The starting design is a 92-residue minibinder with four helices, modelled against a bacterial HTH arsR-type domain-containing protein.

Target sequence: MHAQVCSVLSNAKRLEIIGLLREGEKTAGDLTKEMGIPKANVSQQLTVLRDKGILTSRREGRRIYYRLSFPKMLKAYDLLRQVLLERLQEQGDAAALIRGKSHE

Starting design: GEEEEEDEGFSEKEARFLAELFEEFAGILFEILSPEQREEFQEIAEEAEGNPAMALLLILMVKEFFGIIDPRLGRRAERTRRRVERRIEEEQ

The predicted pose of the binder on its target:
């Protein structure tokens, strides 16, 4: 019970899947190609995320397309990514300043 | 009694765990958000208040970003997760 939820929280591959789906729906094959891990592993992660309601899927012909269940969360992902980039830029600027004293 | 059903994928205990963990992570996140960003995140977070799947998704996103921004925040997030988990288990 708690172990299933905790397992989802501790698996970086599931987080990567969520990030890739920000751009739109994808098949398991698309995700496998982009993540560079075995398709069985990707399929396992997708099953867990769909079972928990984080993803939904639709069938189109012989392909299954996955997407985030809550499109509003794309705004959250984008906001967090913007904050991350601002924070990393600030850290990089501070580090460059320290190194710049050595170079400049 | 037997109120912990797993219909729709989350038990009552899991939903409480996620709600409490989300509140803790939102608090940490607000330490680094601007006031404008806090308002934007709050509007999104209100949708998660009763939707454990949304809460789990937001927690995943925020936990990933903590780990990338600062390893100390990543470790703080993991300690927080374990503390909330223990507290929910003790209420059983």

Binder helix 3 lies along a hydrophobic surface that includes target Leu15, Ile18, Ile54, Phe70, Met73, Leu80 and Leu84. Helix 2 sits beside it, against the target helix bearing Lys75, Leu79 and Glu86, while helices 1 and 4 reach the target's N-terminal residues. All structures and binding outcomes here are computational predictions, not measurements. Each design is compared with the baseline, the best design up to that point.

## Design 1: positions 2 and 64

Glu2→Pro/Glu64→Ile gives a predicted gain and becomes the baseline. On helix 3, Ile64 keeps the glutamate's contact with target Leu15 and adds target Asn11, and binder Met61 now reaches that leucine too. Position 2, in the N-terminal loop, has no lasting contact in either form. Replacing a charge beside a leucine with a nonpolar group is a plausible cause, but neither mutation is tested alone.

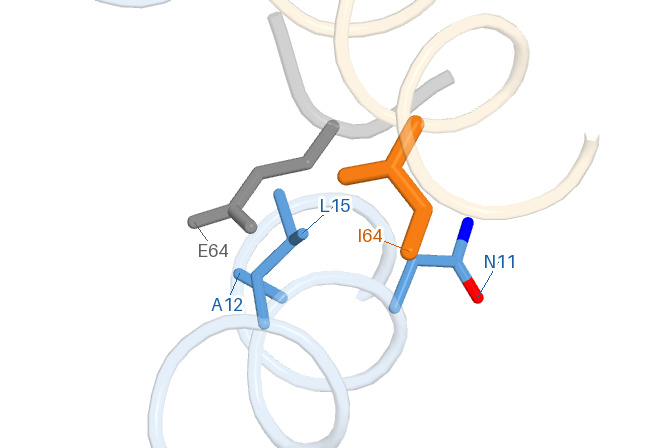
Glu64→Ile, with the old side chain in gray, the new one in orange, and target Asn11, Ala12 and Leu15 in blue. These views use one predicted model apiece and draw its polar contacts as dashes; the text goes by what most predictions agree on, which may be fewer bonds.

## Design 2: position 60

Leu60→Asp is predicted to weaken binding. The helix 3 leucine only grazes target Arg14 and Ile54, and the aspartate holds no contact at all. Binder Ile44 and Leu58 also lose target Met73, and binder Leu56 loses target Ile54. A carboxylate is costly to shield from water, which may unsettle the packing around it.

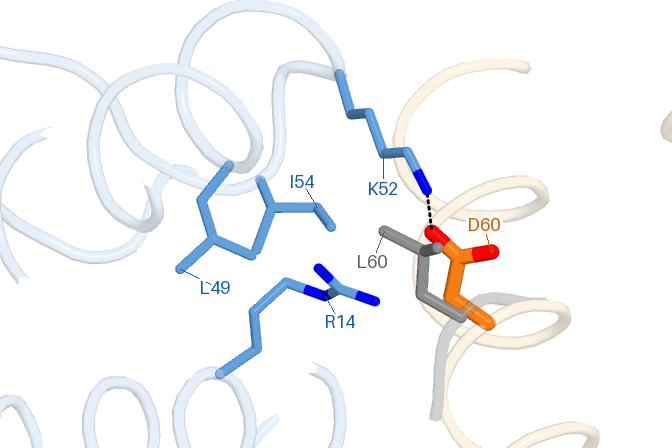
Leu60→Asp near target Arg14, Leu49, Lys52 and Ile54.

## Design 3: position 6

With Glu6→Ser, predicted binding is essentially unchanged, so the baseline keeps Glu6. Neither side chain at this loop position settles against the target, which is consistent with the charge mattering little.

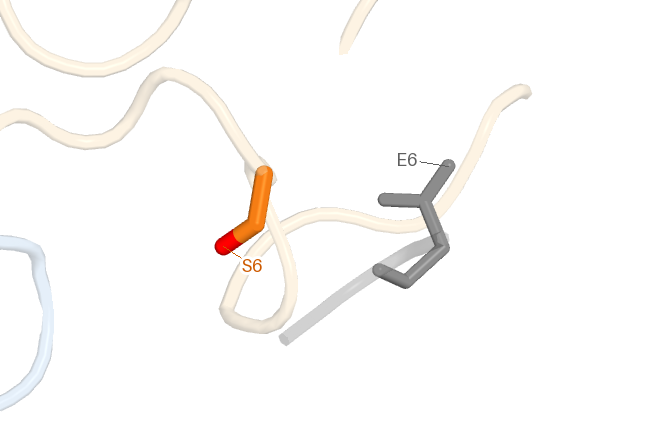
Glu6→Ser, with the old binder overlaid on the new pose and no target residue near enough to draw.

## Design 4: position 68

Ile68→Phe is expected neither to help nor to hurt, and is not kept. Both residues rest against target Leu84 from the far end of helix 3. The ring finds no additional partner, so isoleucine appears to supply all the hydrophobic surface this spot can use.

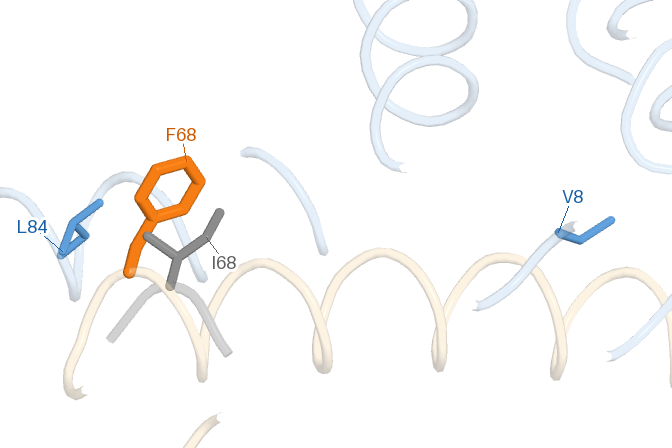
Ile68→Phe with target Val8 and Leu84.

## Design 5: position 65

Phe65→Tyr makes the design less likely to bind, by the model. From helix 3, the phenylalanine lies against target Leu80, Val83 and Leu84. Tyrosine keeps those leucines but trades Val83 for target Leu15 and Arg81, while binder Ile69 gains target Leu84 and a backbone hydrogen bond to target Gln91. The cost of placing a hydroxyl in a largely nonpolar site may outweigh these additions.

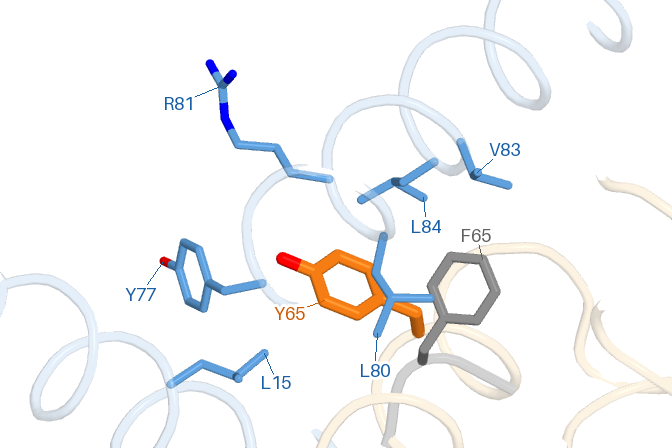
Phe65→Tyr among target Leu15, Tyr77, Leu80, Arg81, Val83 and Leu84.

## Design 6: position 53

Ala53→Gly brings a predicted loss. The alanine, early in helix 3, fits against target Gly53 and Phe70, whereas glycine only brushes Phe70. Nearby contacts rearrange: binder Leu57 takes up target Phe70 as binder Asn51 leaves it, and binder Ile44 and Met54 lose target Met73. Removing the methyl probably leaves a gap, and glycine also tends to loosen helices.

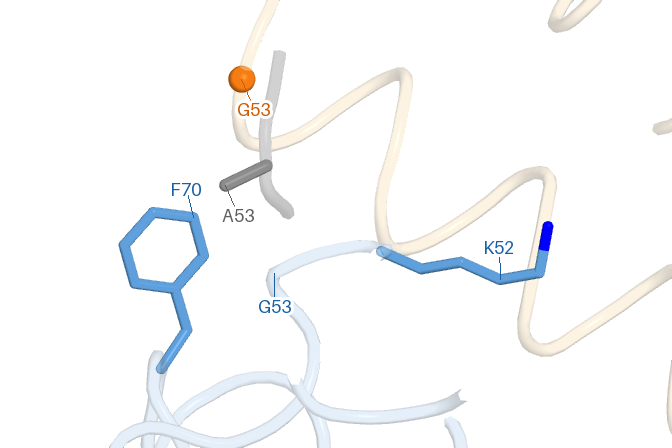
Ala53→Gly facing target Lys52, Gly53 and Phe70.

## Design 7: position 29

Predicted binding is reduced by Leu29→Ile. Either isomer touches target Leu80 from helix 1, so the visible changes lie elsewhere. Binder Phe65 leaves target Val83 for Tyr77 and Arg81, and binder Ile69 picks up target Leu84. Isoleucine branches closer to the backbone and may alter how helix 3 is seated.

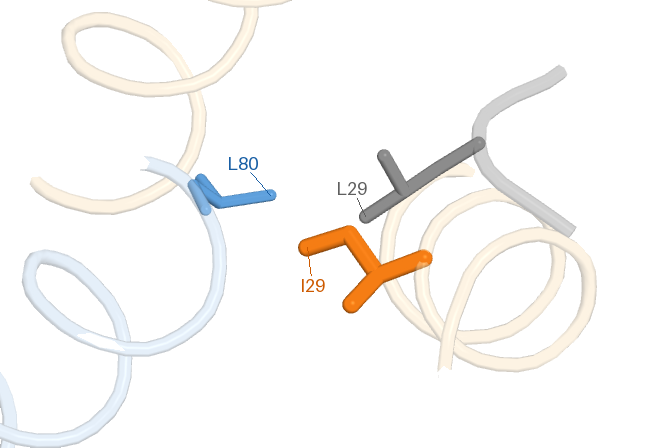
Leu29→Ile beside target Leu80.

## Design 8: position 37

Gln37→Gly is expected to hurt binding. On helix 2, the glutamine lies along target Leu79 and hydrogen-bonds to target Glu86. Glycine loses the bond and scarcely reaches the leucine. Farther off, binder Leu60 gains target Leu9 and binder Ile64 loses target Asn11. Lost packing, the missing hydrogen bond and a more flexible helix could all contribute.

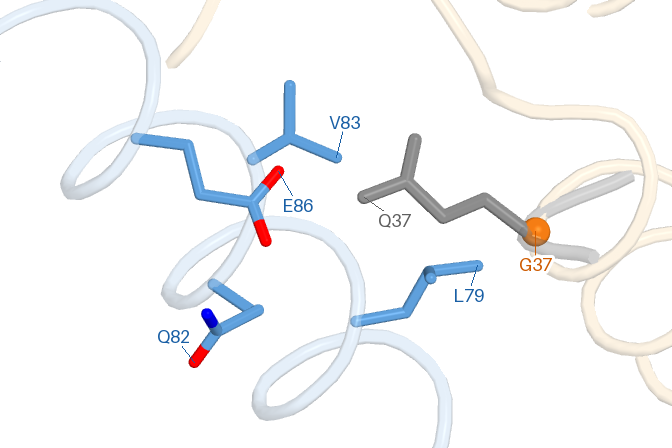
Gln37→Gly with target Leu79, Gln82, Val83 and Glu86.

## Design 9: position 60

Leu60→Lys produces a large predicted loss. The leucine's light contact with target Arg14 and Ile54 gives way to a glancing one with target Lys52, and the binder shifts on the target. Binder Leu56 loses target Lys52 and Ile54, and binder Ile44 loses target Met73. Repulsion from the nearby basic residues may contribute, but since aspartate also fares worse, the site seems to disfavor charge of either sign.

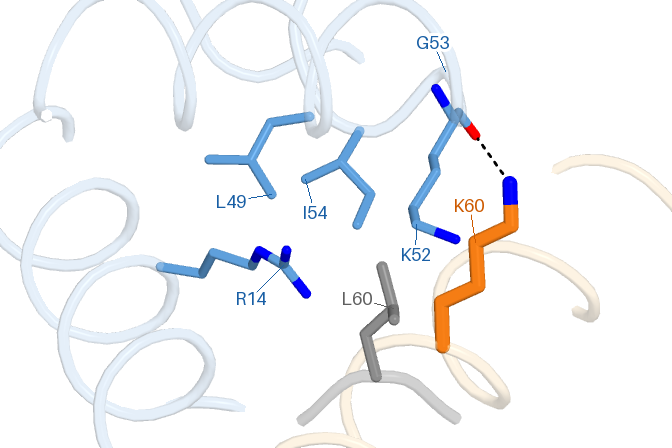
Leu60→Lys near target Arg14, Leu49, Lys52, Gly53 and Ile54.

## Design 10: positions 44 and 51

The pair Ile44→Leu/Asn51→Phe is predicted to weaken binding. On helix 2, Leu44 meets target Met73, Lys75 and Ala76, just as isoleucine does. In the following loop, Asn51 rests on target Phe70, but Phe51 finds no stable partner. That lost contact is a possible cause, although the effects of the two mutations cannot be separated.

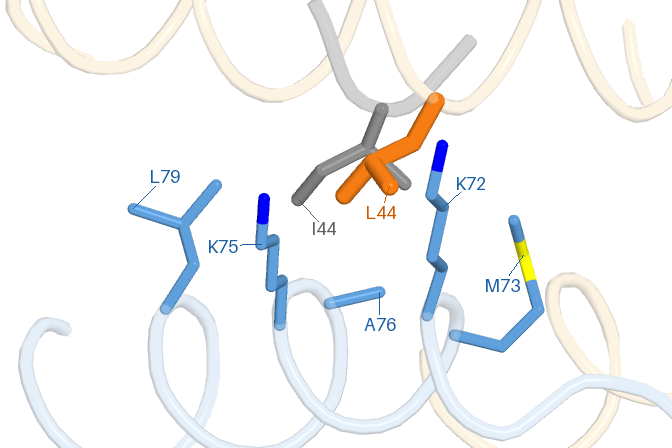
Ile44→Leu with target Lys72, Met73, Lys75, Ala76 and Leu79.

## Design 11: positions 10 and 65

With Phe10→Glu/Phe65→Trp, the design is less likely to bind, by the model. Loop residue 10 loses its contact with target Lys52. Trp65 keeps target Leu80 and Leu84, gives up Val83, and spreads onto target Leu15, Tyr77 and Arg81. The binder moves, and its Ala53 and Leu57 come away from target Phe70 and Ile54, respectively. The detached loop, the bulkier ring or both could be responsible.

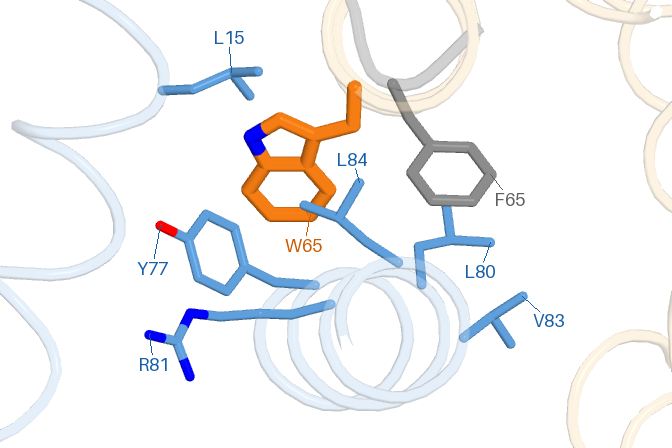
Phe65→Trp among target Leu15, Tyr77, Leu80, Arg81, Val83 and Leu84.

## Design 12: positions 29 and 57

Leu29→Ile/Leu57→Ile results in a predicted loss. Residue 29 still touches target Leu80, while residue 57 on helix 3 keeps target Ile18 and Met73 but loses Ile54. The binder sits differently, with its Ile44 and Leu58 off target Met73 and its Phe65 off target Val83. Leu29→Ile is unfavorable alone, so the share due to position 57 is unknown.

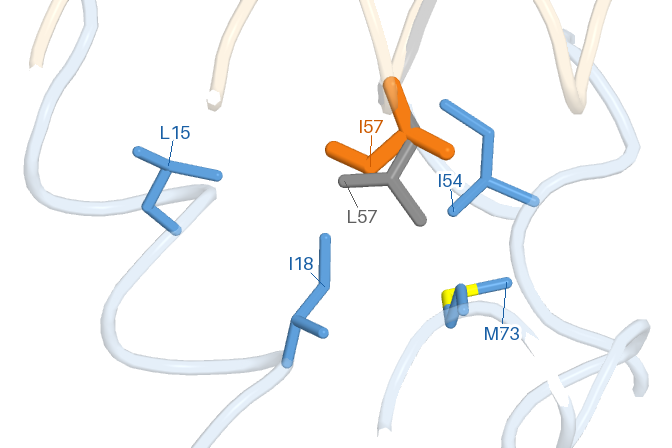
Leu57→Ile with target Leu15, Ile18, Ile54 and Met73, the old binder overlaid on the new pose.

## Design 13: position 10

Phe10→Tyr is predicted to strengthen binding and joins Pro2 and Ile64 in the baseline. The ring still lies against target Lys52, and the tyrosine adds a hydrogen bond to that residue's backbone, though binder Met61 loses target Leu15. The same substitution is unfavorable at position 65. Here the hydroxyl seems to find a partner without disturbing the ring's contact.

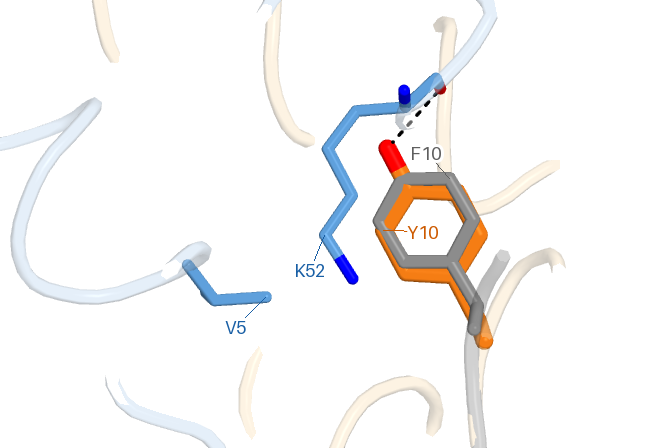
Phe10→Tyr with target Val5 and Lys52, the old binder overlaid on the new pose.

## Design 14: positions 65 and 89

For Phe65→Val/Glu89→Leu, predicted binding is reduced. Val65 retains target Leu80 and Leu84 but not Val83. On helix 4, Leu89 just skims target Met1, where the glutamate has no lasting contact. Binder Glu14 and Val62 gain target Met1 and Leu80, respectively. Valine may underfill the ring's site, but a cost from position 89 cannot be excluded.

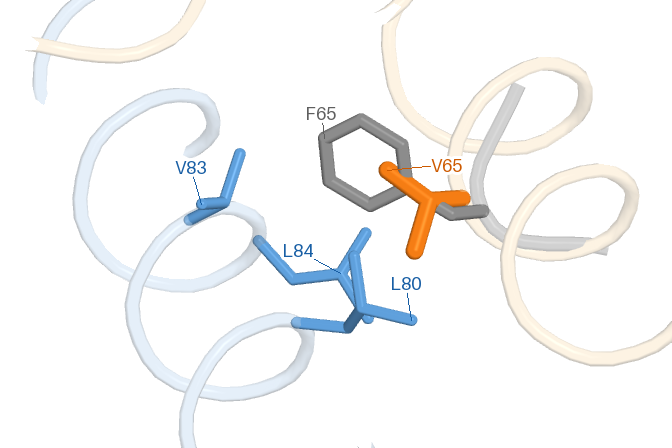
Phe65→Val beside target Leu80, Val83 and Leu84.

## Design 15: position 54

Met54→Trp is expected to hurt binding severely. The helix 3 methionine lies against target Phe70 and Met73. Tryptophan keeps both and adds target Lys72, but binder Ile44 and Glu47 lose target Met73. The rigid indole probably crowds helix 2 away from a spot that flexible methionine can share. New contacts from binder Met61 and Val62 to target Leu80 do not compensate.

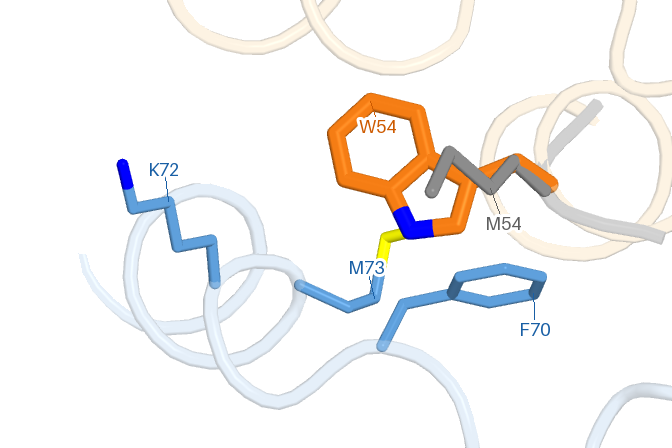
Met54→Trp with target Phe70, Lys72 and Met73.

## Design 16: position 64

Predicted binding is improved by Ile64→Val, which enters the baseline. In the preceding baseline, Ile64 touches only target Leu15, whereas valine also meets target Asn11. Valine preserves the nonpolar character missing from the original glutamate, and its smaller size may let helix 3 sit more snugly.

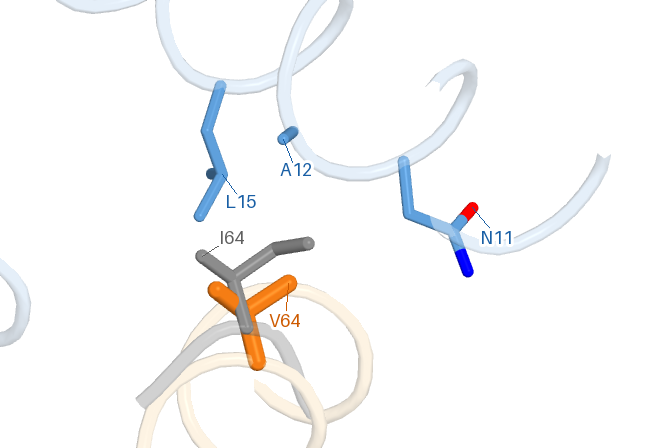
Ile64→Val near target Asn11, Ala12 and Leu15.

## Design 17: position 53

Ala53→Gly, now on the baseline carrying Tyr10 and Val64, gives a large predicted loss. Alanine's close fit with target Gly53 and Phe70 is replaced by faint contacts with target Lys52, Ile54 and Phe70. The direction matches design 6, again suggesting that the methyl matters, although the contacts do not explain the greater penalty.

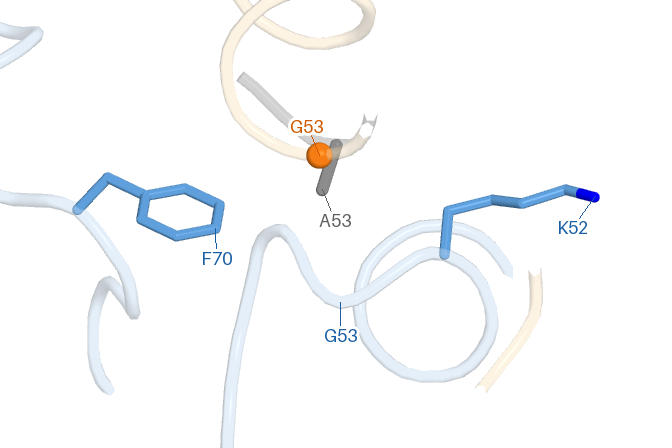
Ala53→Gly beside target Lys52, Gly53 and Phe70.

## The resulting design

Design 16 is the best overall, carrying Glu2→Pro/Phe10→Tyr/Glu64→Val relative to the start. By the model, it is far more likely to bind than the starting design, and its interface is predicted with confidence.

Final sequence: GPEEEEDEGYSEKEARFLAELFEEFAGILFEILSPEQREEFQEIAEEAEGNPAMALLLILMVKVFFGIIDPRLGRRAERTRRRVERRIEEEQ

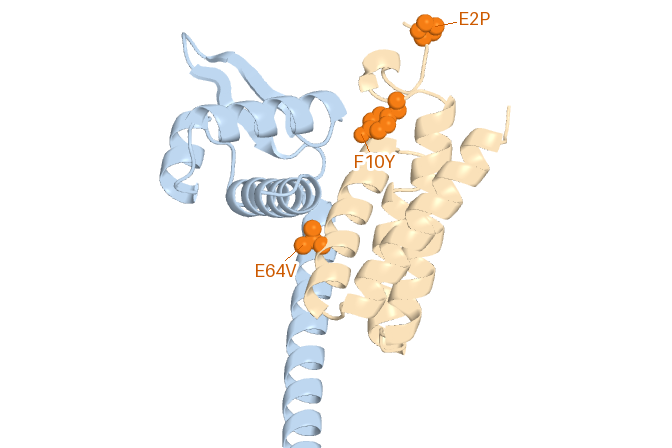
The whole final complex, with the target in pale blue, the binder in pale orange and side chains that differ from the start as orange spheres.

## What the target wants from a binder

The predictions favor a closely fitted hydrophobic face on binder helix 3. One end calls for small Ala53 and flexible Met54 against target Phe70. In the middle, binder Leu57 and Met61 cover target Leu15, Ile18, Met73 and Tyr77, while an uncharged leucine at 60 and a compact valine at 64 sit near target Asn11. At the other end, binder Phe65 suits the patch of target Leu80, Val83 and Leu84, and position 68 accepts isoleucine or phenylalanine.

Around this core, the model favors side chains that both pack and hydrogen-bond: binder Tyr10 at target Lys52, and binder Gln37 at target Leu79 and Glu86. Salt bridges from binder Glu47 to target Lys75 and from binder Asp70 to target Arg87 are present but untested. Binder Ile44's contact with target Met73 looks worth preserving, since many of the less favored designs lose it.

The predictions argue against charge at binder position 60, glycine at 37 or 53, tryptophan at 54, isoleucine at 29 and tyrosine at 65. At 54 and 65, a larger side chain touches more of the target yet reduces predicted binding, so fit appears to matter more than reach.